Target: Knr4/Smi1-like domain-containing protein, from Burkholderiaceae

Target sequence: MSAPSSDEILRVEAALGVRLPQEYLSLLGRMNGAFIQGKIFDIPGGNNAGVSQFVPFDKVLYEKSLVEQTGPTQFVPIAHASGGNYVCMSMKGNEFGSIYFFDHEIPGENAFAKVALNISQFLDMLRPFSVDDVRLDPNDVGEVWIAPDFLKKIKGE

Starting binder sequence: RRRLAAKPGSPVDLRLELSQGRTASVSAAEDENGEVHPARASGDAELIAAVMSMLRNDPEKFLRLVQ

Predicted structure:
């Protein structure tokens, strides 16, 4: 997708009540709405998440309204993450421009976990991922629960 | 090692927890052809991918691995 126009940037800044950081405007100039293939990043707590697409700038206010249904209003979604989640940029004064993972299944401020200090650091932490390379090491497996009806389906009963 | 834990509080078909705190919860559904697909999954992206790949390609191997 092409870079946002100056008029579109001004409209979005007016709606947000902030000036967007130059690093984000630069990202939009290169990668507005771009799809991301096979990249993951670590989140606090031990899990990782995939990232699939930079949010198209003409959708950013709409996607923000979806995040606001379950979370605080001081974040701008900048990328789609796995599981219907987001990578967000903070608009909070002392955290301005820092990058958070948003988990839509967690209510409130706990839905956000800081992953990077800025967009450049976030991009540097992305690593390649392929489903063909994934392994489940039995020595790492701890608790497992399998529903009885699902266990029967797995066994072909 | 634990193979089967107590039922989780949410309705899922499968829940795994690895060392280091990685987790996955999966609910499956059948499509119109009888094939099982994930209807919902949450947790670690790599773990979810590994579990779904094994369930699709060789579910008996999955069961042997998690016993």
């Amino acid at each position: 997708m092409s870079a946002p126009s100056s008029d579109e940037i001004l409209r979005v800044e007016a709606a947000l009540g902030v000036r967007l950081p130059q690093e984000y405007l630069s990202l939009l100039g290169r990668m507005n709405g771009a799809f991301i293939q096979g990249k993951i990043f670590d989140i606090p707590g031990g899990n990782n998440a995939g990232v699939s697409q930079f949010v198209p700038f003409d959708k950013v206010l709409y996607e923000k309204s979806l995040v606001e249904q379950t979370g605080p209003t001081q974040f701008v979604p900048i990328a789609h993450a796995s599981g219907g989640n987001y990578v967000c940029m903070s608009m909070k004064g002392n955290e301005f421009g820092s990058i958070y993972f948003f988990d839509h299944e967690i209510p409130g401020e706990n839905a956000f976990a800081k992953v990077a200090l800025n967009i450049s650091q976030f991009l540097d932490m992305l690593r390649p991922f392929s489903v063909d390379d994934v392994r489940l090491d039995p020595n790492d497996v701890g608790e497992v629960w399998i529903a009885p009806d699902f266990l029967k389906k797995i066994k072909g009963e | 090692r634990r193979r089967l834990a107590a039922k989780p509080g949410s309705p899922v078909d499968l829940r795994l927890e690895l060392s280091q705190g990685r987790t996955a919860s999966v609910s499956a559904a059948e499509d119109e052809n009888g094939e099982v697909h994930p209807a919902r999954a949450s947790g670690d992206a790599e773990l979810i991918a590994a579990v779904m790949s094994m369930l699709r390609n060789d579910p008996e191997k999955f069961l042997r691995l998690v016993q």

All structures and binding outcomes described here were computed, not measured in the laboratory.

## Trial 1: A6I + E46L

The starting design is the first incumbent, and A6I + E46L is tried on it. The pair is a plainly poorer predicted binder, so the incumbent stays. Ala6, in a binder loop, only grazes the target's Trp145, and Ile6 finds no lasting contact. Glu46, at the start of the binder's first helix, lies against Ile40, Asn48 and Phe129, hydrogen-bonds to Asn48 through both backbone and side chain, and forms a salt bridge with Arg127. Leu46 keeps the greasy contacts and the backbone hydrogen bond but loses the other two interactions. A likely reason is that a bulky, nonpolar side chain is poorly matched to polar Asn48 and charged Arg127, though A6I may also contribute.

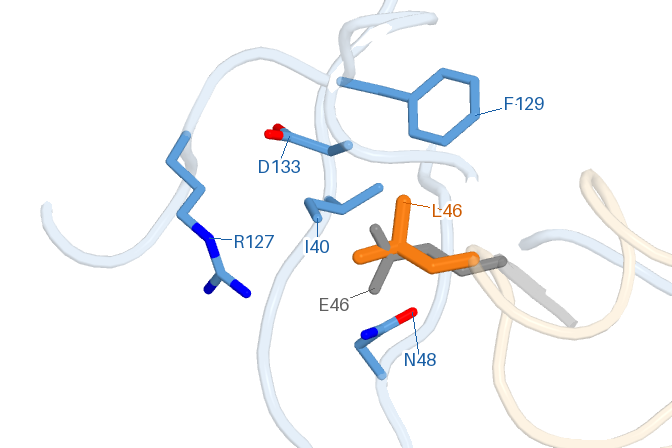
E46L in trial 1, with the old side chain in gray, the new one in orange, and the target's Ile40, Asn48, Arg127, Phe129 and Asp133 in blue. Only one of the repeated predictions is pictured each time, with dashes for its possible hydrogen bonds; the description keeps to bonds found in a majority of the models.

## Trial 2: L18F + E46A

The next edit is L18F + E46A, and it comes out plainly ahead in the prediction. Both substitutions are carried forward into a new incumbent. Residue 18 is in the binder's first strand, where Phe18 touches the same target residues as Leu18 did: Leu136, Asp140 and Val141. Ala46 gives up the salt bridge with Arg127 and the side-chain hydrogen bond to Asn48, but keeps its backbone hydrogen bond to Asn48 and its contact with Phe129. Nearby, the binder's Ser19 gains a hydrogen bond to Asp140. Phenylalanine's larger nonpolar surface may suit Leu136 and Val141, but the trial does not separate the two changes.

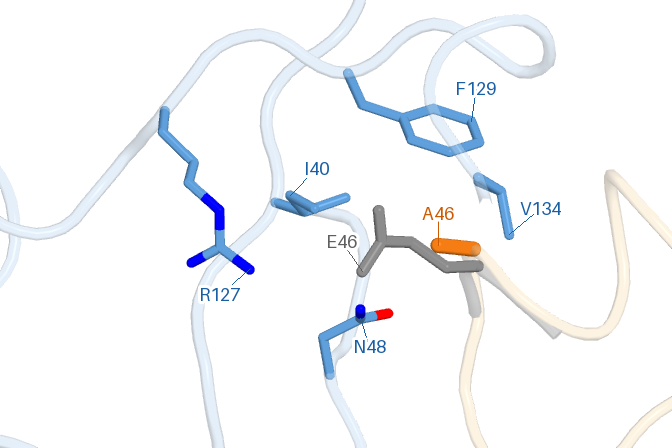
E46A in trial 2, shown with the target's Ile40, Asn48, Arg127, Phe129 and Val134.

## Trial 3: E30L + L55F

With E30L + L55F, the design is far less likely to bind, by the model, and the incumbent is kept. Glu30, in the binder's second strand, forms a salt bridge with the target's Lys153. Leu55, in the first helix, rests on Phe150 and Ile154. The model does not place the variant reliably on the target, so there are no new contacts to read. Leucine cannot pair with the charge on Lys153, which may be part of the problem; the contribution of the larger Phe55 is unknown.

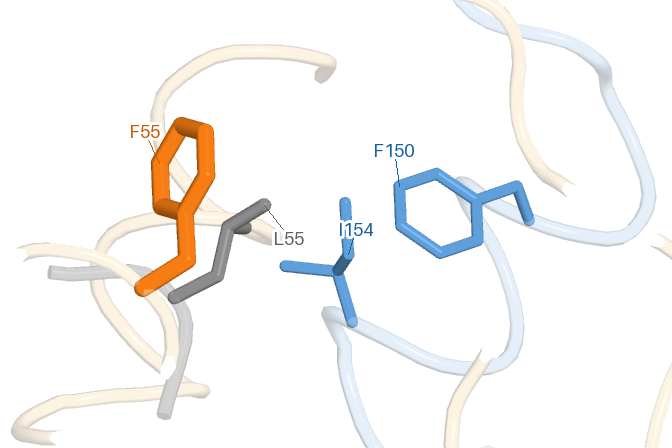
L55F in trial 3, with the variant laid onto the earlier design's pose beside the target's Phe150 and Ile154.

## Trial 4: R15M + F18I

R15M + F18I has a strongly negative predicted effect, and neither change is kept. Both residues lie in the binder's first strand. Arg15 pairs backbone to backbone with the target's Trp145, whereas Met15 has only a slight contact with Glu143. Phe18 covers Leu136, Asp140 and Val141; Ile18 retains only Asp140. The binder's Ala5 and Ala50 also lose contacts, with Glu143 and Leu136 respectively. Isoleucine is smaller than phenylalanine and has no aromatic ring, so it probably covers this greasy patch less well, but the loss at position 15 came with it.

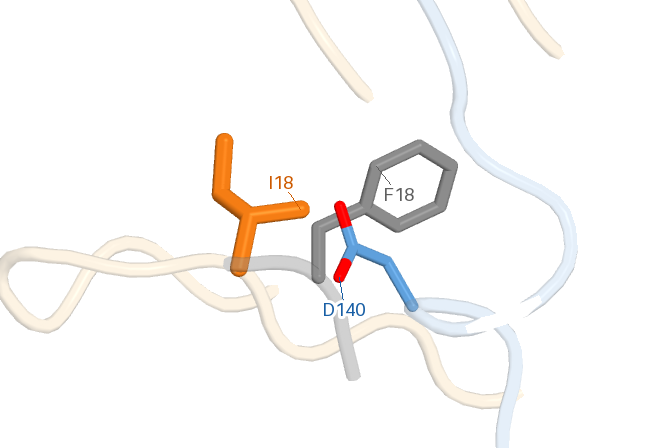
F18I in trial 4, with the old binder laid onto the new pose near the target's Asp140.

## Trial 5: R3H + P8N + L14P

The triple edit R3H + P8N + L14P falls far behind in the prediction, leaving the incumbent in place. Arg3, in a binder loop, lightly touches the target's Gly142, Glu143 and Val144. Pro8, in the same loop, sits against Trp145, and Leu14, in the first strand, covers Ile146. No trustworthy docked arrangement emerges for the variant, so what replaces these contacts is unknown. Proline tends to disrupt strands, which makes L14P a plausible source of trouble, though the other two changes cannot be cleared.

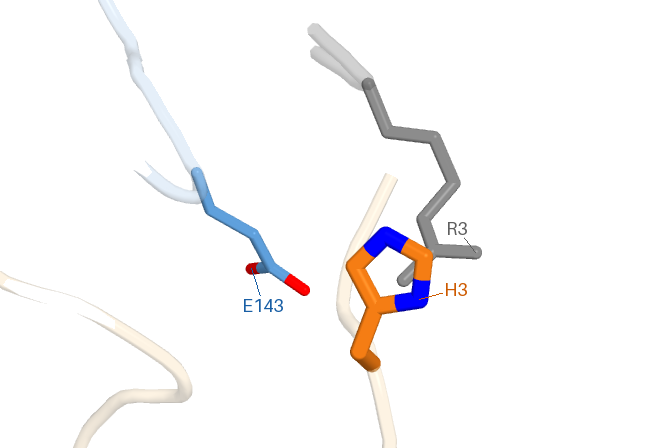
R3H in trial 5, with the variant laid onto the earlier design's pose beside the target's Glu143.

## Trial 6: P8S + R40N

P8S + R40N is a far poorer predicted binder than the incumbent, which again stands. Pro8 contributes its contact with the target's Trp145. Arg40, in the binder's third strand, forms a salt bridge with the target's Glu105. Here too the computed complex is too uncertain to show what Ser8 and Asn40 do. Asparagine has no charge and cannot replace that salt bridge, a possible reason for the drop, but the loss of Pro8 is tested at the same time.

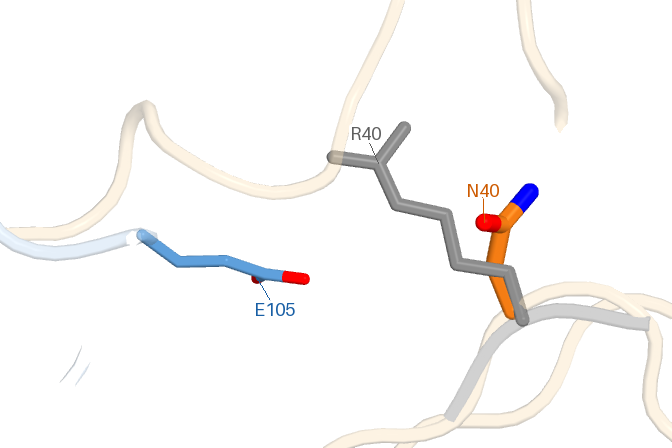
R40N in trial 6, with the variant laid onto the earlier design's pose beside the target's Glu105.

## Trial 7: D13E + Q20K + L63K

For D13E + Q20K + L63K, the predicted effect is strongly negative, and none of the three is adopted. Asp13, at the start of the first strand, pairs backbone to backbone with the target's Ala147 and rests on Phe150; Glu13 merely brushes Trp145 and Ile146. Residue 20 grazes Gly45 and Gly46 as either glutamine or lysine. In the second helix, Leu63 sits on Ile154, while Lys63 moves to Leu151. The binder's Ala5 and Pro8 lose their contacts as well. A charged lysine is probably a poor match for such nonpolar neighbors, but D13E could matter as much.

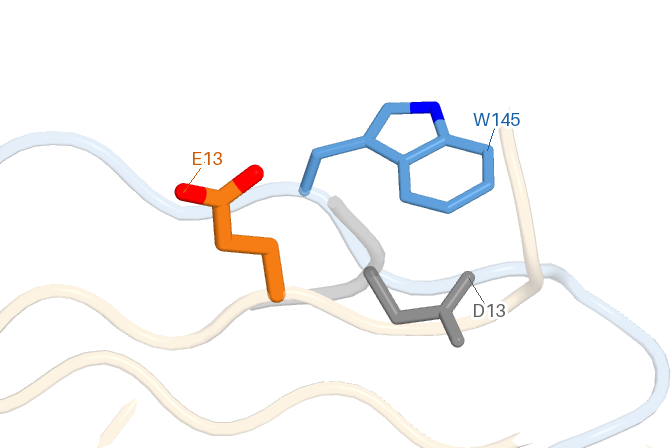
D13E in trial 7, with the old binder laid onto the new pose near the target's Trp145.

## Trial 8: L4I + V12T + E30I

L4I + V12T + E30I is plainly less likely to bind, by the model, so the incumbent remains. In the first loop, Ile4 gains firmer contact with the target's Val144 and Ile146 than Leu4 had. Val12 lies against Trp145, which Thr12 only skims. Ile30 touches Phe150 and Lys153, but the salt bridge that Glu30 made with Lys153 is gone. Ser19 also loses its hydrogen bond to Asp140. The added greasy contacts may not repay the lost charge pairing, although the trial does not isolate position 30.

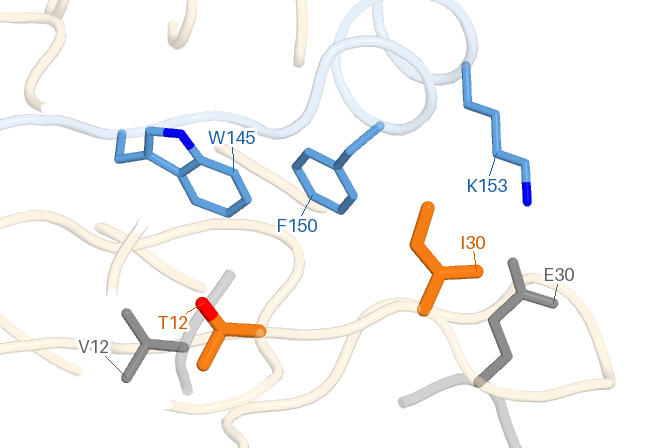
E30I and V12T in trial 8, with the old binder laid onto the new pose near the target's Trp145, Phe150 and Lys153.

## Trial 9: V36F + A41S + P59R

V36F + A41S + P59R is a plainly better predicted binder, and all three changes join the incumbent. Val36, in the third strand, has no lasting contact with the target, while Phe36 lies on Phe150 and Lys153. Ala41, in the same strand, grazes Gly83; Ser41 hydrogen-bonds to Gly83 and Asn85, in both cases through its own backbone. Pro59, in the second helix, barely meets Ile154, whereas the side chain of Arg59 rests on that residue and hydrogen-bonds to its backbone. Arg40 exchanges its salt bridge with Glu105 for a hydrogen bond to His104. The new aromatic contact with Phe150 may help, but the three changes share any credit.

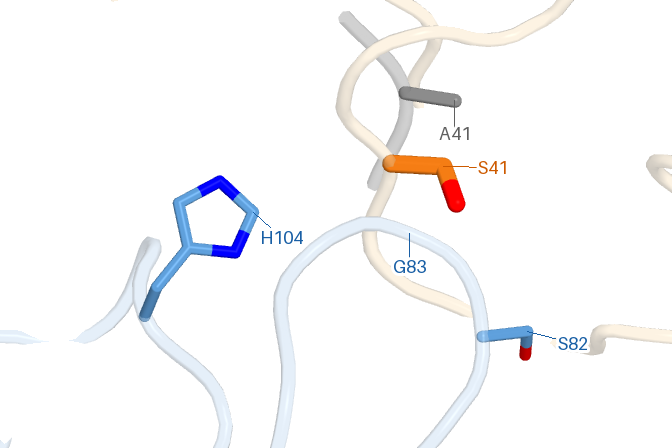
A41S in trial 9, shown with the target's Ser82, Gly83 and His104.

## Trial 10: K7E + L47V

K7E + L47V comes out plainly behind in the prediction and is not carried forward. Lys7, in the first loop, lies against the target's Trp145; Glu7 makes no lasting contact. In the first helix, residue 47 lightly touches Val134 and Leu136 as either leucine or valine. Elsewhere, Asp44 loses its backbone hydrogen bond to Asn47, and Ala49 loses Val131. A positive charge generally sits more comfortably beside an aromatic ring than a negative one, which may count against Glu7.

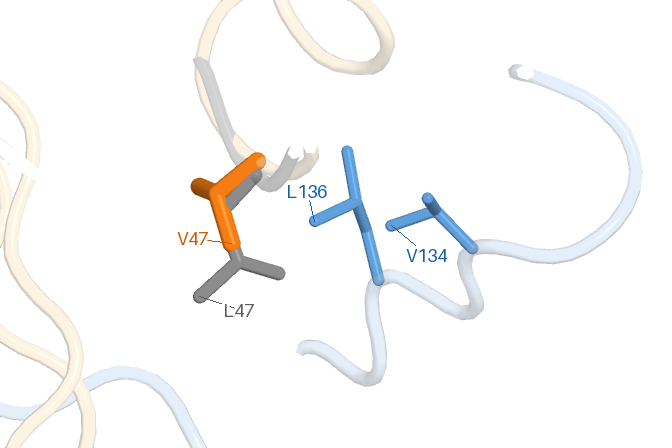
L47V in trial 10, shown with the target's Val134 and Leu136.

## Trial 11: R40E + A49I

Under R40E + A49I, predicted binding drops sharply, and the incumbent is unchanged. Arg40 now rests on the target's His104 and hydrogen-bonds to it. Ala49, in the first helix, sits against Phe129 and Val131. The model cannot say with confidence how the variant docks. Glutamate reverses the charge in a region that includes the target's own Glu105, so repulsion is a reasonable suspicion; the bulkier Ile49 remains a second one.

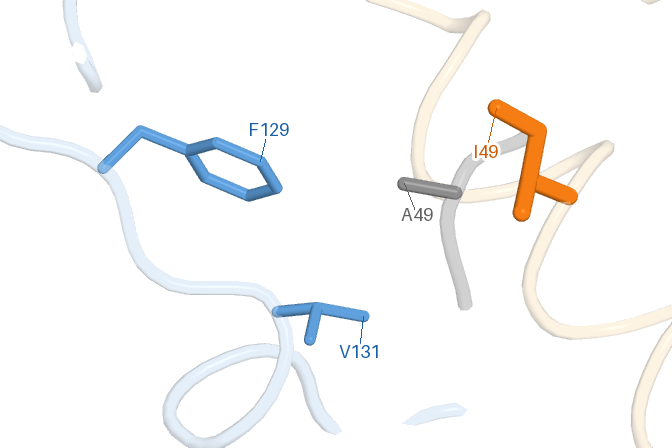
A49I in trial 11, with the variant laid onto the earlier design's pose beside the target's Phe129 and Val131.

## Trial 12: R2F + T23S

R2F + T23S is a much poorer predicted binder, and the incumbent holds. Arg2, near the start of the binder, uses its side chain to hydrogen-bond to the backbone of the target's Pro138, and also lies on Val141 and Val144. Phe2 has no lasting contact. Ser23, in the second strand, preserves both hydrogen bonds that Thr23 made to Asn47. Arg40 and Asp44 each lose a contact, with His104 and Asn47. Phenylalanine's side chain cannot hydrogen-bond as arginine's does, so the contacts point toward position 2 without proving it.

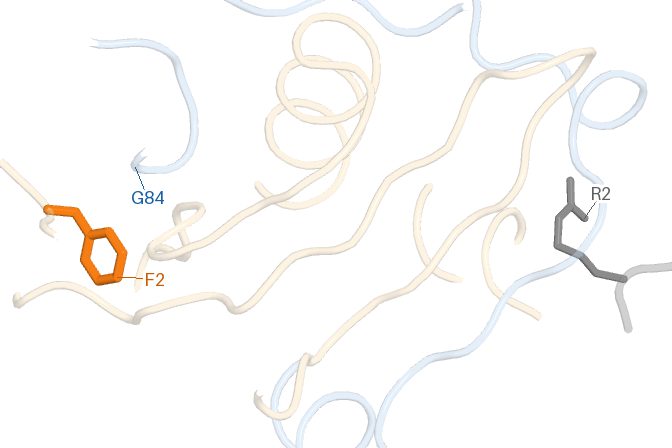
R2F in trial 12, with the old binder laid onto the new pose near the target's Gly84.

## Trial 13: R22M + A50L + Q67L

R22M + A50L + Q67L has a strongly negative predicted effect and is set aside. Arg22, in the second strand, lightly touches the target's Gly46, Asn47 and Asp140. Ala50, in the first helix, lies against Val134 and Leu136. Gln67, the last residue, skims Leu151 and Lys155. The variant's position on the target is not predicted dependably. Leucine is nonpolar like alanine but larger, so Leu50 may be too big for its place, though nothing here separates it from its companions.

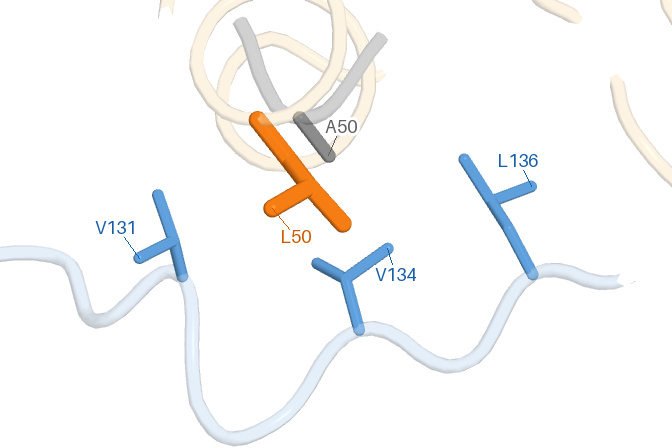
A50L in trial 13, shown with the target's Val131, Val134 and Leu136.

## Trial 14: E17R + A28L + A46E

E17R + A28L + A46E lands far behind the incumbent in the prediction, and none of it is retained. In the first strand, Glu17 pairs through its backbone with the target's Gly142 and Glu143 despite its like charge near Glu143. Arg17 keeps that pairing and adds a salt bridge with Glu143. Residue 28, in the second strand, touches Phe150 as either alanine or leucine. Glu46 restores the salt bridge with Arg127 and the side-chain hydrogen bond to Asn48. Against these gains, Ser41 loses its hydrogen bonds to Gly83 and Asn85. The contacts do not explain so large a drop.

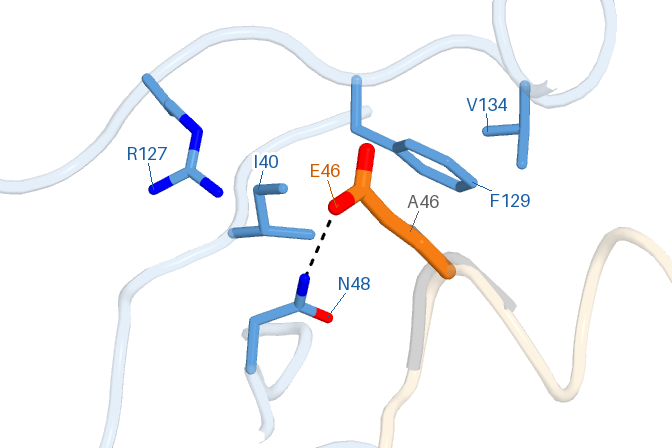
A46E in trial 14, shown with the target's Ile40, Asn48, Arg127, Phe129 and Val134.

## Trial 15: D13E + D44N + F62N

D13E + D44N + F62N is far less likely to bind, by the model, and the incumbent stays. Asp13 still pairs with the target's Ala147 and touches Phe150. Asp44, in the loop before the first helix, hydrogen-bonds to Asn47 through its backbone and to Asn48 through its side chain. Phe62, in the second helix, covers Ile146 and Ile154. With no dependable pose for the variant, the new contacts are unknown. Polar Asn62 is probably a poor substitute for an aromatic ring on two isoleucines, but all three positions are in question.

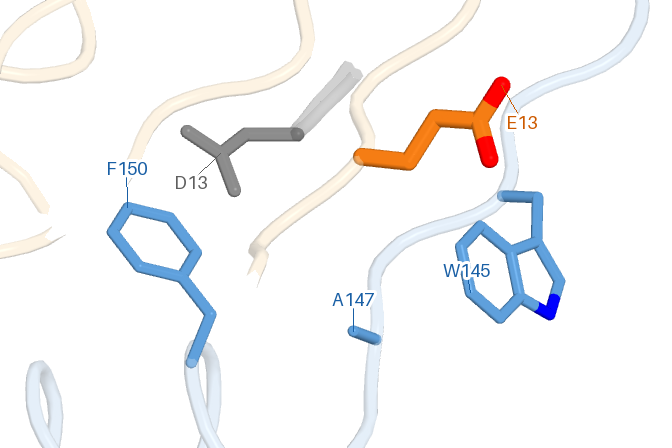
D13E in trial 15, shown with the target's Trp145, Ala147 and Phe150.

## Trial 16: A5W + S10Y

A5W + S10Y leaves predicted binding essentially unchanged, so the incumbent is kept. Ala5, in the first loop, touches the target's Glu143 and pairs backbone to backbone with Val144; Trp5 only brushes Trp145. Ser10 grazes Glu105, while Tyr10 rests on both His104 and Glu105. Arg15 gains a salt bridge with Glu105, and Arg40 loses its hydrogen bond to His104. The gains and losses may roughly cancel.

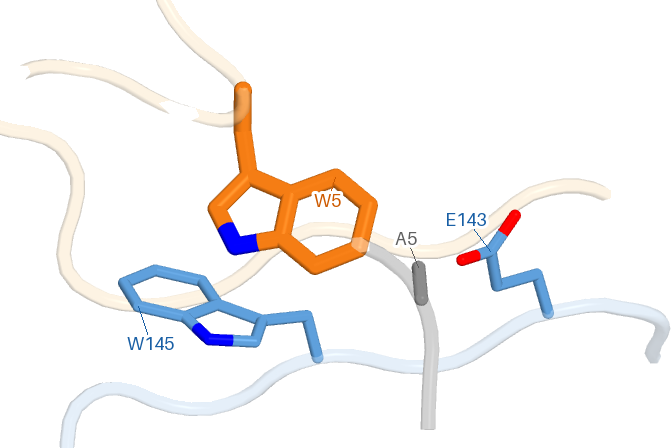
A5W in trial 16, with the old binder laid onto the new pose near the target's Glu143 and Trp145.

## The best design

The best design is the incumbent from trial 9. It carries L18F, V36F, A41S, E46A and P59R, and is a far better predicted binder than the starting design.

Final binder sequence: RRRLAAKPGSPVDLRLEFSQGRTASVSAAEDENGEFHPARSSGDAALIAAVMSMLRNDREKFLRLVQ

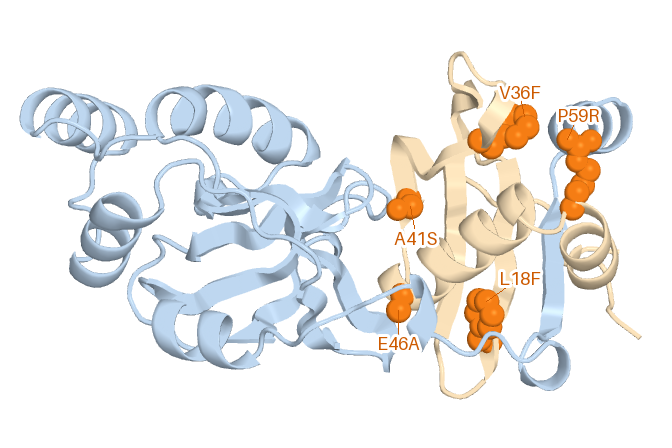
The whole final complex, with the target in pale blue, the binder in pale orange, and the side chains that differ from the start as orange spheres.

## What this target wants from a binder

The predictions favor a binder whose first strand pairs, backbone to backbone, with the target around Asp140 to Ala147. Asp13, Arg15, Glu17 and Ser19 make those pairings. Between them, Leu14 covers Ile146, and Phe18 covers Leu136 and Val141. Proline at 14 and isoleucine at 18 both appear in sets that fall far behind, as does glutamate at 13, twice.

Trp145 favors the Lys7, Pro8 and Val12 side chains. Acidic or more polar replacements there accompany every loss at these positions. Arg2 is best left able to hydrogen-bond to Pro138.

The first helix seems to want small residues where it meets Phe129, Val131, Val134 and Leu136: alanine at 46, 49 and 50. Larger replacements all trail, though always alongside other changes, and restoring Glu46 does not help even with its salt bridge back. Just before the helix, Asp44 holds Asn47 and Asn48.

On the second helix, Phe62 and Leu63 suit the greasy surface around Ile146 and Ile154, and polar or charged replacements are best avoided. Arg59 adds a hydrogen bond to Ile154. In the third strand, Phe36 offers an aromatic face to Phe150, Ser41 pairs with Gly83 and Asn85, and Arg40 should stay positive near His104 and Glu105. Greasy replacements for Glu30 trail twice, so keeping it is the safer choice.

Nearly all these lessons come from edits made together, so they are leads to test one position at a time.